The target is a cold-shock protein from Streptomyces.

Target sequence: MPNGIVKWFDSGRGVGVIAQDGAGREVVAYWSAIQGDQDRRLIEGERVLFNVTQDAAGIRADNIHRLPAG

Starting nanobody, numbered sequentially along the chain: QVQLVESGGGSVQAGGSLRLSCAASGSLSSRKFLGWFRQAPGKEREGVAALLVVADVTYYADSVKGRFTVSLDNAKNTVYLQMNSLKPEDTALYYCAATDRYLKEQLDPSKYDYWGQGTQVTVSA

Computed backbone of the complex, before any changes:
């Protein structure tokens, strides 16, 4: 699974961007793709694991897991 | 490169409406952000509206919220700015802009890469 850092997340609109490790393309992240039973939001600078899904609108992060600091 | 050309500017009385168009030489739907900016004489260029294309999410300056609407027509490869309830303070040269970066500062003109030459909007009292 790709690994990355949250570049920014707009919690009001439920959309943000993840910067993939290893010079991968930046991908859009929707709140609905965030996994877990807590707040479906991301924090700038937070590390995440995710899948990259391509659809007609472009590439996006899917199955997003928030990783603990450290 | 993408070339951007604005049209639809003109003179209108306060309370009136105008729709600006921005035609492009390359696909607008493949861009990350599309934006409208304006510059009044003696003032810095400021962000008016922006569209995160893939998500169809819009951002507006507080001074225009509820009055202006940005949209993209993929079939015509044209981005629009619908301006309603116009005020004399909206008088400015209006620019269309685009970038291939996902922006945190969606209304910051320094973050946009491609620019049109502008279309004048004049709102009289």
């Amino acid at each position: 699974m790709p690994n990355g850092i949250v570049k920014w997340f707009d919690s009001g609109r439920g959309v943000g961007v993840i910067a993939q490790d290893g010079a991968g393309r930046e991908v859009v992240a929707y709140w609905s793709a965030i996994q877990g039973d807590q707040d479906r939001r991301l924090i700038e600078g937070e590390r995440v694991l995710f899948n990259v899904t391509q659809d007609a609108a472009g590439i996006r992060a899917d199955n997003i897991h928030r990783l603990p600091a450290g | 490169q993408v070339q951007l050309v604005e049209s639809g500017g003109g003179s209108v009385q306060a309370g009136g409406s105008l729709r600006l168009s921005c035609a492009a030489s390359g696909s607008l739907s493949s861009r990350k952000f599309l934006g409208w900016f304006r510059q009044a004489p003696g003032k810095e260029r400021e962000g008016v509206a922006a569209l995160l294309v893939v998500a169809d999410v819009t951002y507006y300056a507080d001074s225009v919220k509820g009055r202006f609407t940005v949209s993209l027509d993929n079939a015509k490869n044209t981005v629009y700015l619908q301006m309603n309830s116009l005020k004399p303070e909206d008088t400015a040269l209006y620019y269309c802009a685009a970038t291939d970066r996902y922006l945190k500062e969606q209304l910051d003109p320094s973050k946009y890469d491609y620019w049109g030459q502008g279309t004048q909007v004049t709102v009289s009292a």

Every structure and binding outcome here is a computed prediction rather than a measurement.

## Candidate 1

What happens if the binder's CDR2 loop takes alanine 55 to isoleucine and tyrosine 59 to asparagine?

Prediction: This is a poorer predicted binder, so the starting design remains the incumbent. Neither has a reliable pose, leaving no contacts to explain why.

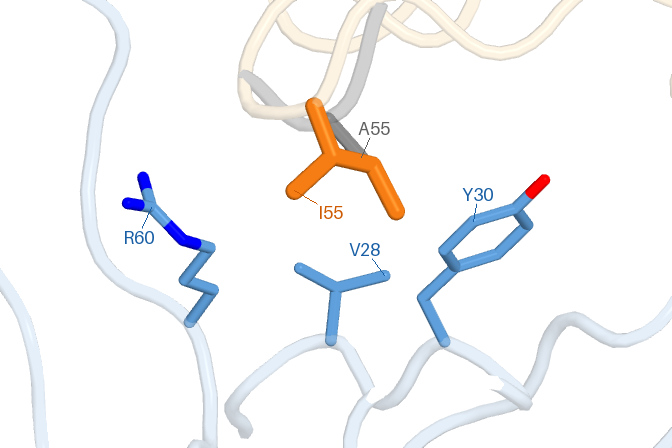
Alanine 55 (gray) to isoleucine (orange), with target Val28, Tyr30 and Arg60 (blue), the old binder overlaid on the new pose. These views use one predicted model apiece and draw its polar contacts as dashes; the text counts only contacts that most of the models share.

## Candidate 2

What about glutamine 106 to arginine, in CDR3?

Prediction: Predicted affinity is much higher, and this becomes the incumbent. A credible pose appears, with Arg106 against target Trp8, plausibly because a flat, positive group suits an aromatic ring.

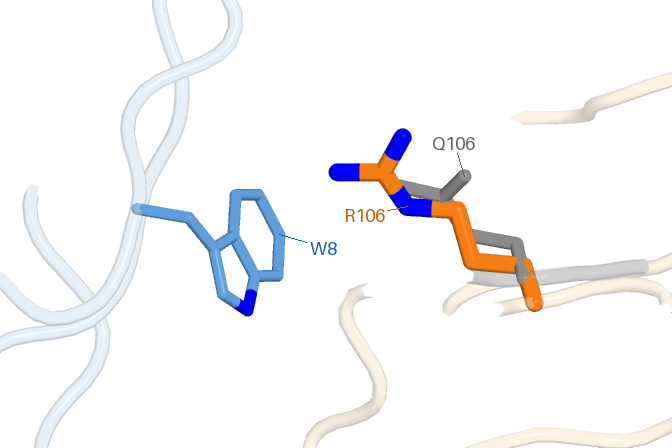
Glutamine 106 to arginine, with target Trp8.

## Candidate 3

How do valine 54 to tyrosine and alanine 55 to phenylalanine fare in CDR2?

Prediction: Predicted binding is improved, and both mutations are kept. Tyr54 retains valine's contacts with target Val28 and Ala57, adds Gly58, and hydrogen-bonds to Asp55 and Arg60. Where alanine met only target Tyr30, Phe55 also covers Val15, Val28 and Ala29. Both rings probably bury more surface, though their contributions are not separated here.

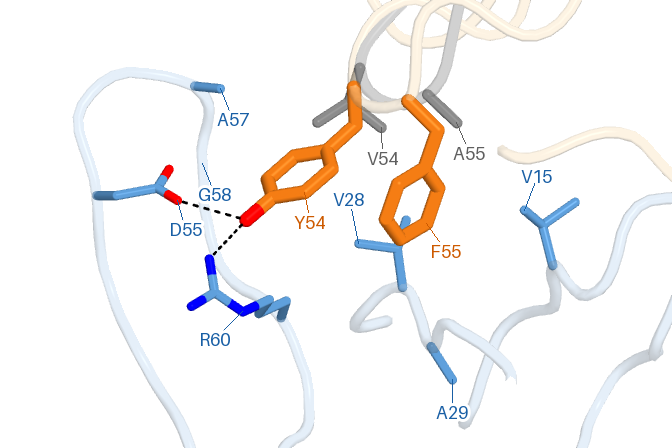
Valine 54 to tyrosine and alanine 55 to phenylalanine, with target Val15, Val28, Asp55 and Arg60.

## Candidate 4

What follows from leucine 52 to lysine in CDR2 and leucine 103 to isoleucine in CDR3?

Prediction: The pair is expected to hurt greatly, and the pose becomes uncertain. Leu52 rested on target Val15, while Leu103 only grazed target Trp8. Lysine's charge may suit that nonpolar patch poorly.

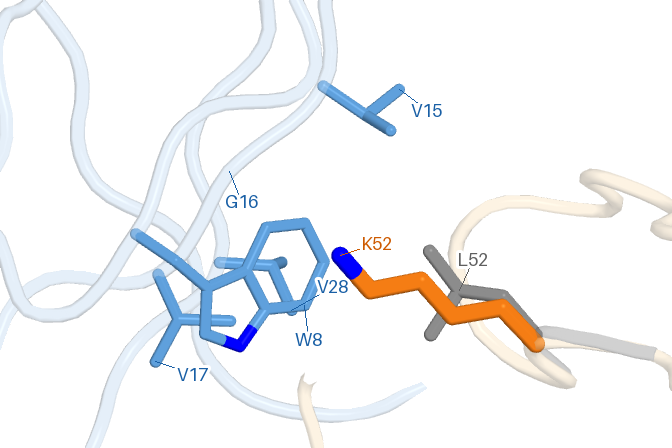
Leucine 52 to lysine, overlaid on the earlier pose, with target Trp8, Val15 and Val28.

## Candidate 5

And leucine 52 to isoleucine with tyrosine 54 to threonine?

Prediction: Predicted affinity is far lower, with no dependable pose. Threonine is probably too short for tyrosine's hydrogen bonds, and isoleucine's branching may fit target Val15 differently.

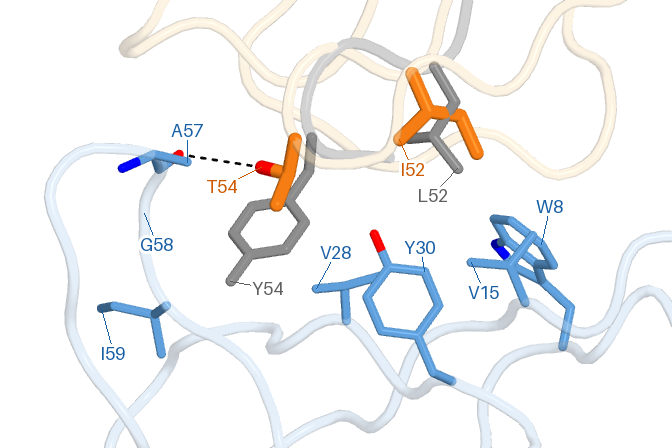
Tyrosine 54 to threonine and leucine 52 to isoleucine, with target Val15, Val28 and Ala57.

## Candidate 6

What if tyrosine 54 to valine accompanies glutamate 105 to aspartate in CDR3?

Prediction: Predicted binding is sharply reduced. Val54 keeps only target Val28 and Ala57, losing the hydrogen bonds, and binder Arg106 leaves target Trp8. Neither residue at 105 touches the target consistently, so the missing tyrosine is the likelier cause.

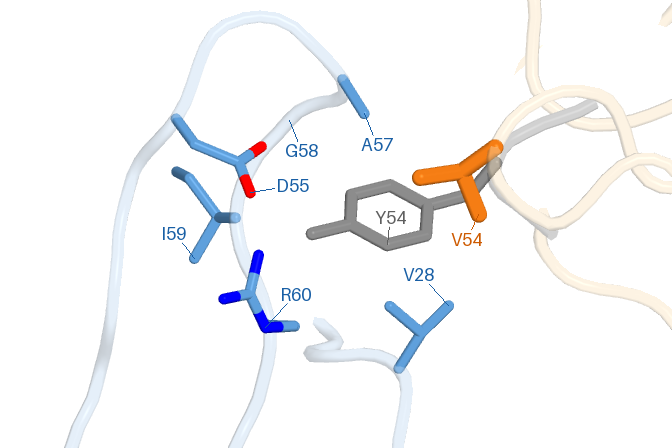
Tyrosine 54 to valine, with target Val28, Asp55, Ala57 and Arg60.

## Candidate 7

How about tyrosine 54 to arginine with leucine 103 to valine?

Prediction: This is a much poorer predicted binder. Arg54 forms a salt bridge with target Asp55 but lies near target Arg60, where repulsion may offset it. Position 103 still skims target Trp8. Binder Phe55 gains target Arg60, while Arg106 loses its Trp8 contact.

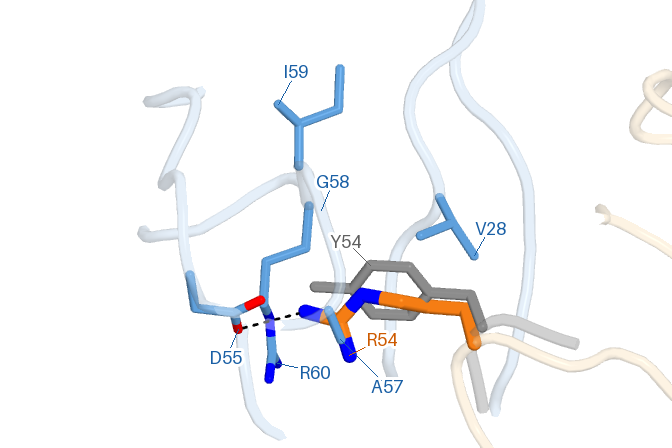
Tyrosine 54 to arginine, with target Asp55 and Arg60.

## Candidate 8

What does arginine 106 to tyrosine do alone?

Prediction: It is predicted to impair binding severely. Arginine lay against target Trp8, whereas tyrosine finds no lasting contact, suggesting that a ring cannot replace arginine's charge or reach.

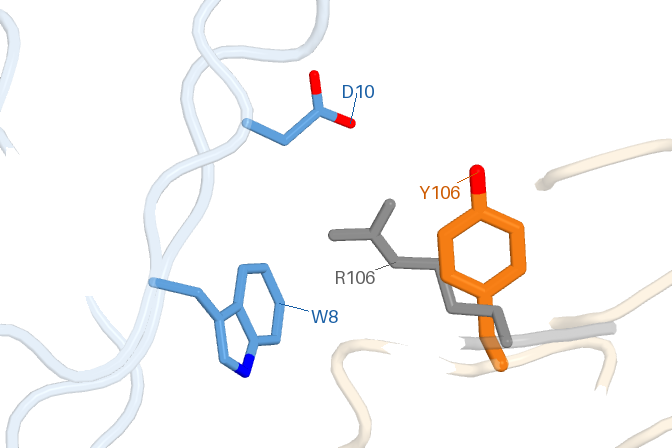
Arginine 106 to tyrosine, with target Trp8 and Asp10.

## Candidate 9

Within CDR3, what comes of tyrosine 102 to phenylalanine and arginine 106 to leucine?

Prediction: Predicted affinity is much lower, and no trustworthy pose emerges. Tyr102 touched target Val17 and Val28 and made a backbone hydrogen bond to Trp8. Phenylalanine could in principle do likewise, which casts suspicion on losing arginine.

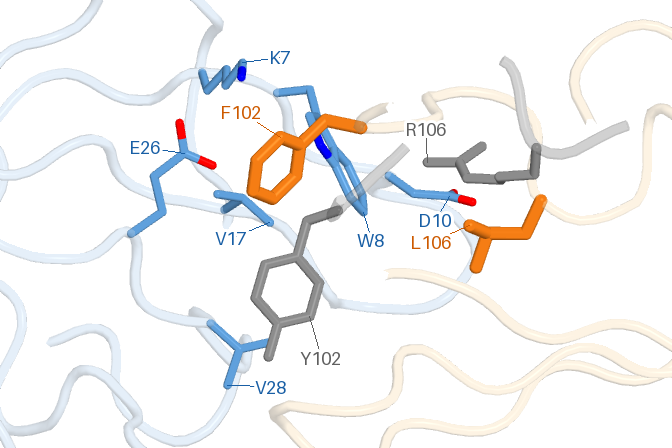
Tyrosine 102 to phenylalanine and arginine 106 to leucine, with target Trp8, Val17 and Val28.

## Candidate 10

Where do phenylalanine 55 to tyrosine and tyrosine 59 to glutamate lead?

Prediction: They are expected to hurt badly, and the binder cannot be placed reliably. Tyr59 hydrogen-bonded to target Asp10 and leaned on Arg13. Glutamate might repel that aspartate, while a hydroxyl at 55 might disturb largely nonpolar packing.

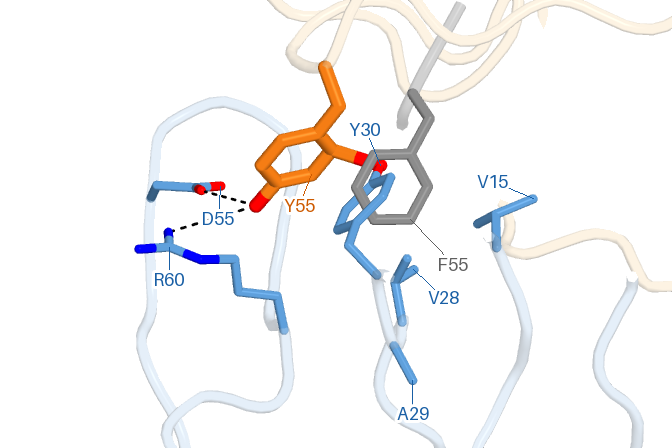
Phenylalanine 55 to tyrosine, with target Val15, Val28, Ala29 and Tyr30.

## Candidate 11

What about tyrosine 54 to asparagine by itself?

Prediction: Predicted binding is greatly reduced. Asn54 reaches only target Ala57, hydrogen-bonding to its backbone. Binder Leu52 and Phe55 both lose target Val15. New contacts, including a salt bridge from Arg106 to target Asp10, apparently cannot compensate.

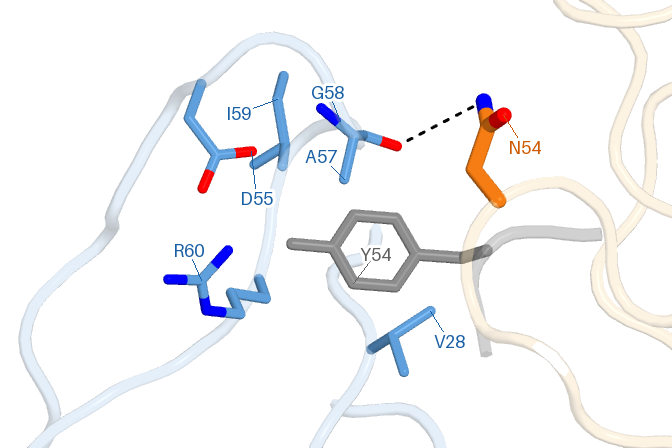
Tyrosine 54 to asparagine, with target Asp55, Ala57 and Arg60.

## Candidate 12

How do leucine 52 to phenylalanine and leucine 103 to alanine compare with the incumbent?

Prediction: They make a better predicted binder, the new incumbent. Phe52 extends from target Val15 to Trp8 and Val28, while Ala103 just brushes target Lys7 and Trp8. Binder Phe33, in CDR1, meets Trp8 as Arg106 leaves it, and Tyr102 adds a backbone hydrogen bond to Lys7. The ring may fill the patch better, or alanine may make room.

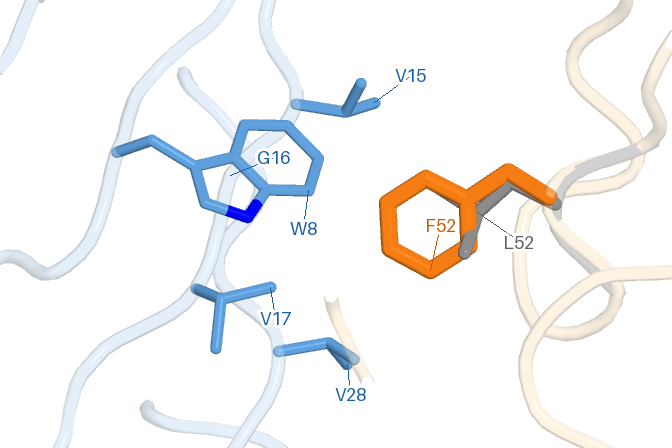
Leucine 52 to phenylalanine, with target Trp8, Val15 and Val28.

## Candidate 13

What happens with phenylalanine 52 to arginine and phenylalanine 55 to tyrosine?

Prediction: Predicted affinity is far lower, without a convincing pose. Both phenylalanines covered target Val15 and Val28, where burying a charge or hydroxyl is probably costly.

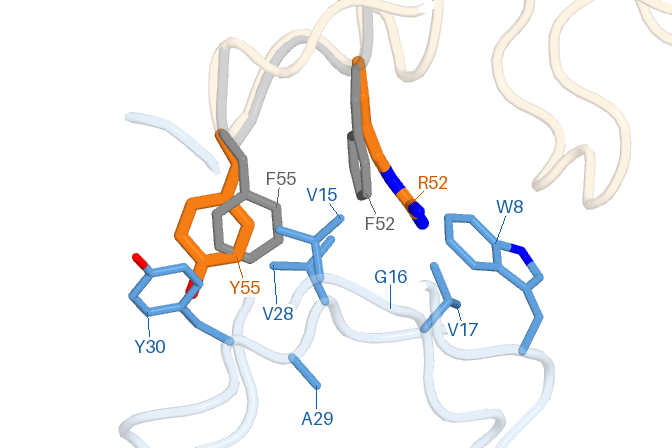
Phenylalanine 55 to tyrosine and phenylalanine 52 to arginine, overlaid on the earlier pose, with target Trp8, Val15 and Val28.

## Candidate 14

And phenylalanine 52 to leucine with tyrosine 54 to phenylalanine?

Prediction: Together they are predicted to impair binding heavily. Leu52 scarcely reaches target Trp8 and Val15. Phe54 keeps much of tyrosine's packing but, lacking the hydroxyl, loses the hydrogen bonds to target Asp55 and Arg60. Either loss could matter.

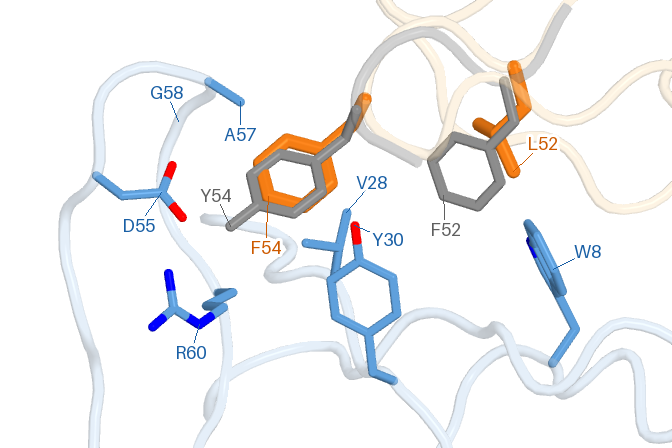
Tyrosine 54 to phenylalanine and phenylalanine 52 to leucine, with target Trp8, Asp55 and Arg60.

## Candidate 15

What does phenylalanine 55 to isoleucine do?

Prediction: The result is a far poorer predicted binder. Ile55 holds target Val15 and Tyr30 but loses Val28 and Ala29, and neighboring Tyr54 loses its hydrogen bond to target Arg60. Hydrophobicity alone seems insufficient.

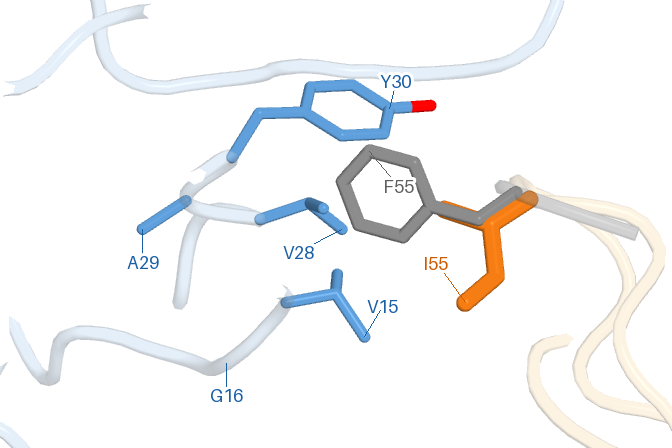
Phenylalanine 55 to isoleucine, with target Val15, Val28, Ala29 and Tyr30.

## Candidate 16

What of tyrosine 54 to alanine with phenylalanine 55 to alanine?

Prediction: Predicted binding is reduced. Packing shrinks to target Ala57 and Tyr30, respectively, although Ala54 gains a backbone hydrogen bond to Tyr30. The contacts do not clearly explain why this costs less than replacing either ring alone did.

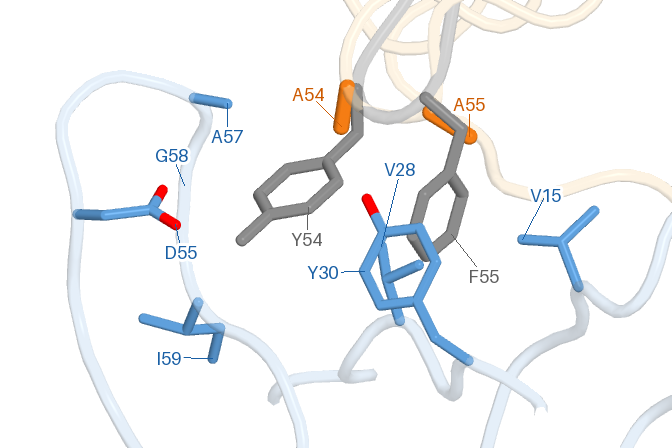
Tyrosine 54 to alanine and phenylalanine 55 to alanine, with target Val28, Tyr30 and Ala57.

## Candidate 17

How does phenylalanine 52 to valine fare alongside lysine 104 to valine in CDR3?

Prediction: Predicted affinity is much lower, and the pose is unresolved. Lys104 lay on target Trp8 and formed a salt bridge with Glu44. Valine cannot supply that charge, and at 52 it probably covers less surface.

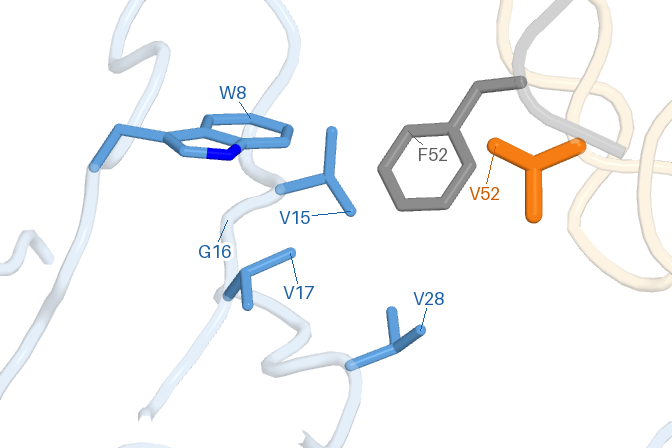
Phenylalanine 52 to valine, with target Trp8, Val15 and Val28.

## Candidate 18

What follows from threonine 58 to isoleucine and tyrosine 59 to histidine in CDR2?

Prediction: These mutations are expected to hurt greatly, leaving no reliable pose. Thr58 made a backbone hydrogen bond to target Arg13, and Tyr59 engaged target Asp10 and Arg13. Isoleucine may shift the backbone, or histidine may lack the reach.

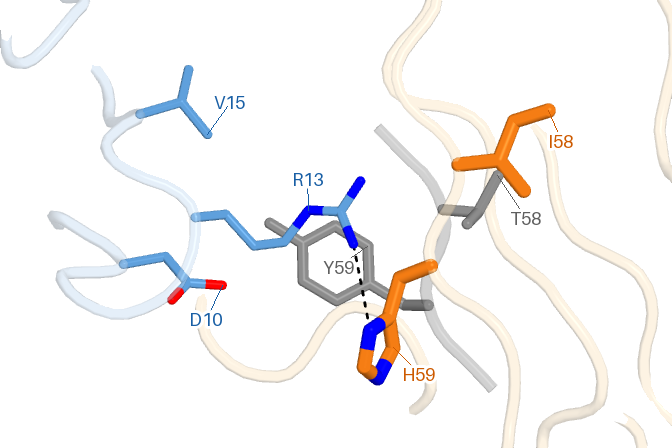
Tyrosine 59 to histidine and threonine 58 to isoleucine, with target Asp10, Arg13 and Val15.

## What the predictions favor

Candidate 12 is the best design, a far better predicted binder than the start. It carries Phe52, Tyr54, Phe55, Ala103 and Arg106, and its interface is modelled with confidence.

Final sequence: QVQLVESGGGSVQAGGSLRLSCAASGSLSSRKFLGWFRQAPGKEREGVAALFVYFDVTYYADSVKGRFTVSLDNAKNTVYLQMNSLKPEDTALYYCAATDRYAKERLDPSKYDYWGQGTQVTVSA

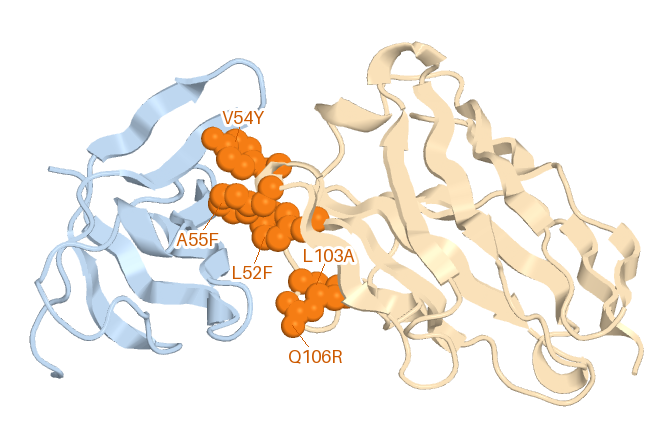
The final complex, with the target pale blue, the binder pale orange and side chains differing from the start as orange spheres.

The predictions favor an aromatic CDR2 against the target's strands: phenylalanines at 52 and 55 over the patch of Trp8, Val15, Val28 and Tyr30, and tyrosine at 54 to pack and hydrogen-bond with target Asp55 and Arg60.

Around them, binder Thr58 and Tyr59 engage target Arg13 and Asp10, Phe33 and Tyr102 add packing, and Lys104 pairs with target Glu44, though none was mutated alone. Arginine is favored over glutamine or tyrosine at 106, although its Trp8 contact is absent from the final model.

The predictions argue against shrinking 54 or 55. With less certainty, because those mutations came in pairs, they also disfavor positive charge at 52 or 54, a hydroxyl at 55, and replacing Tyr59 or Lys104.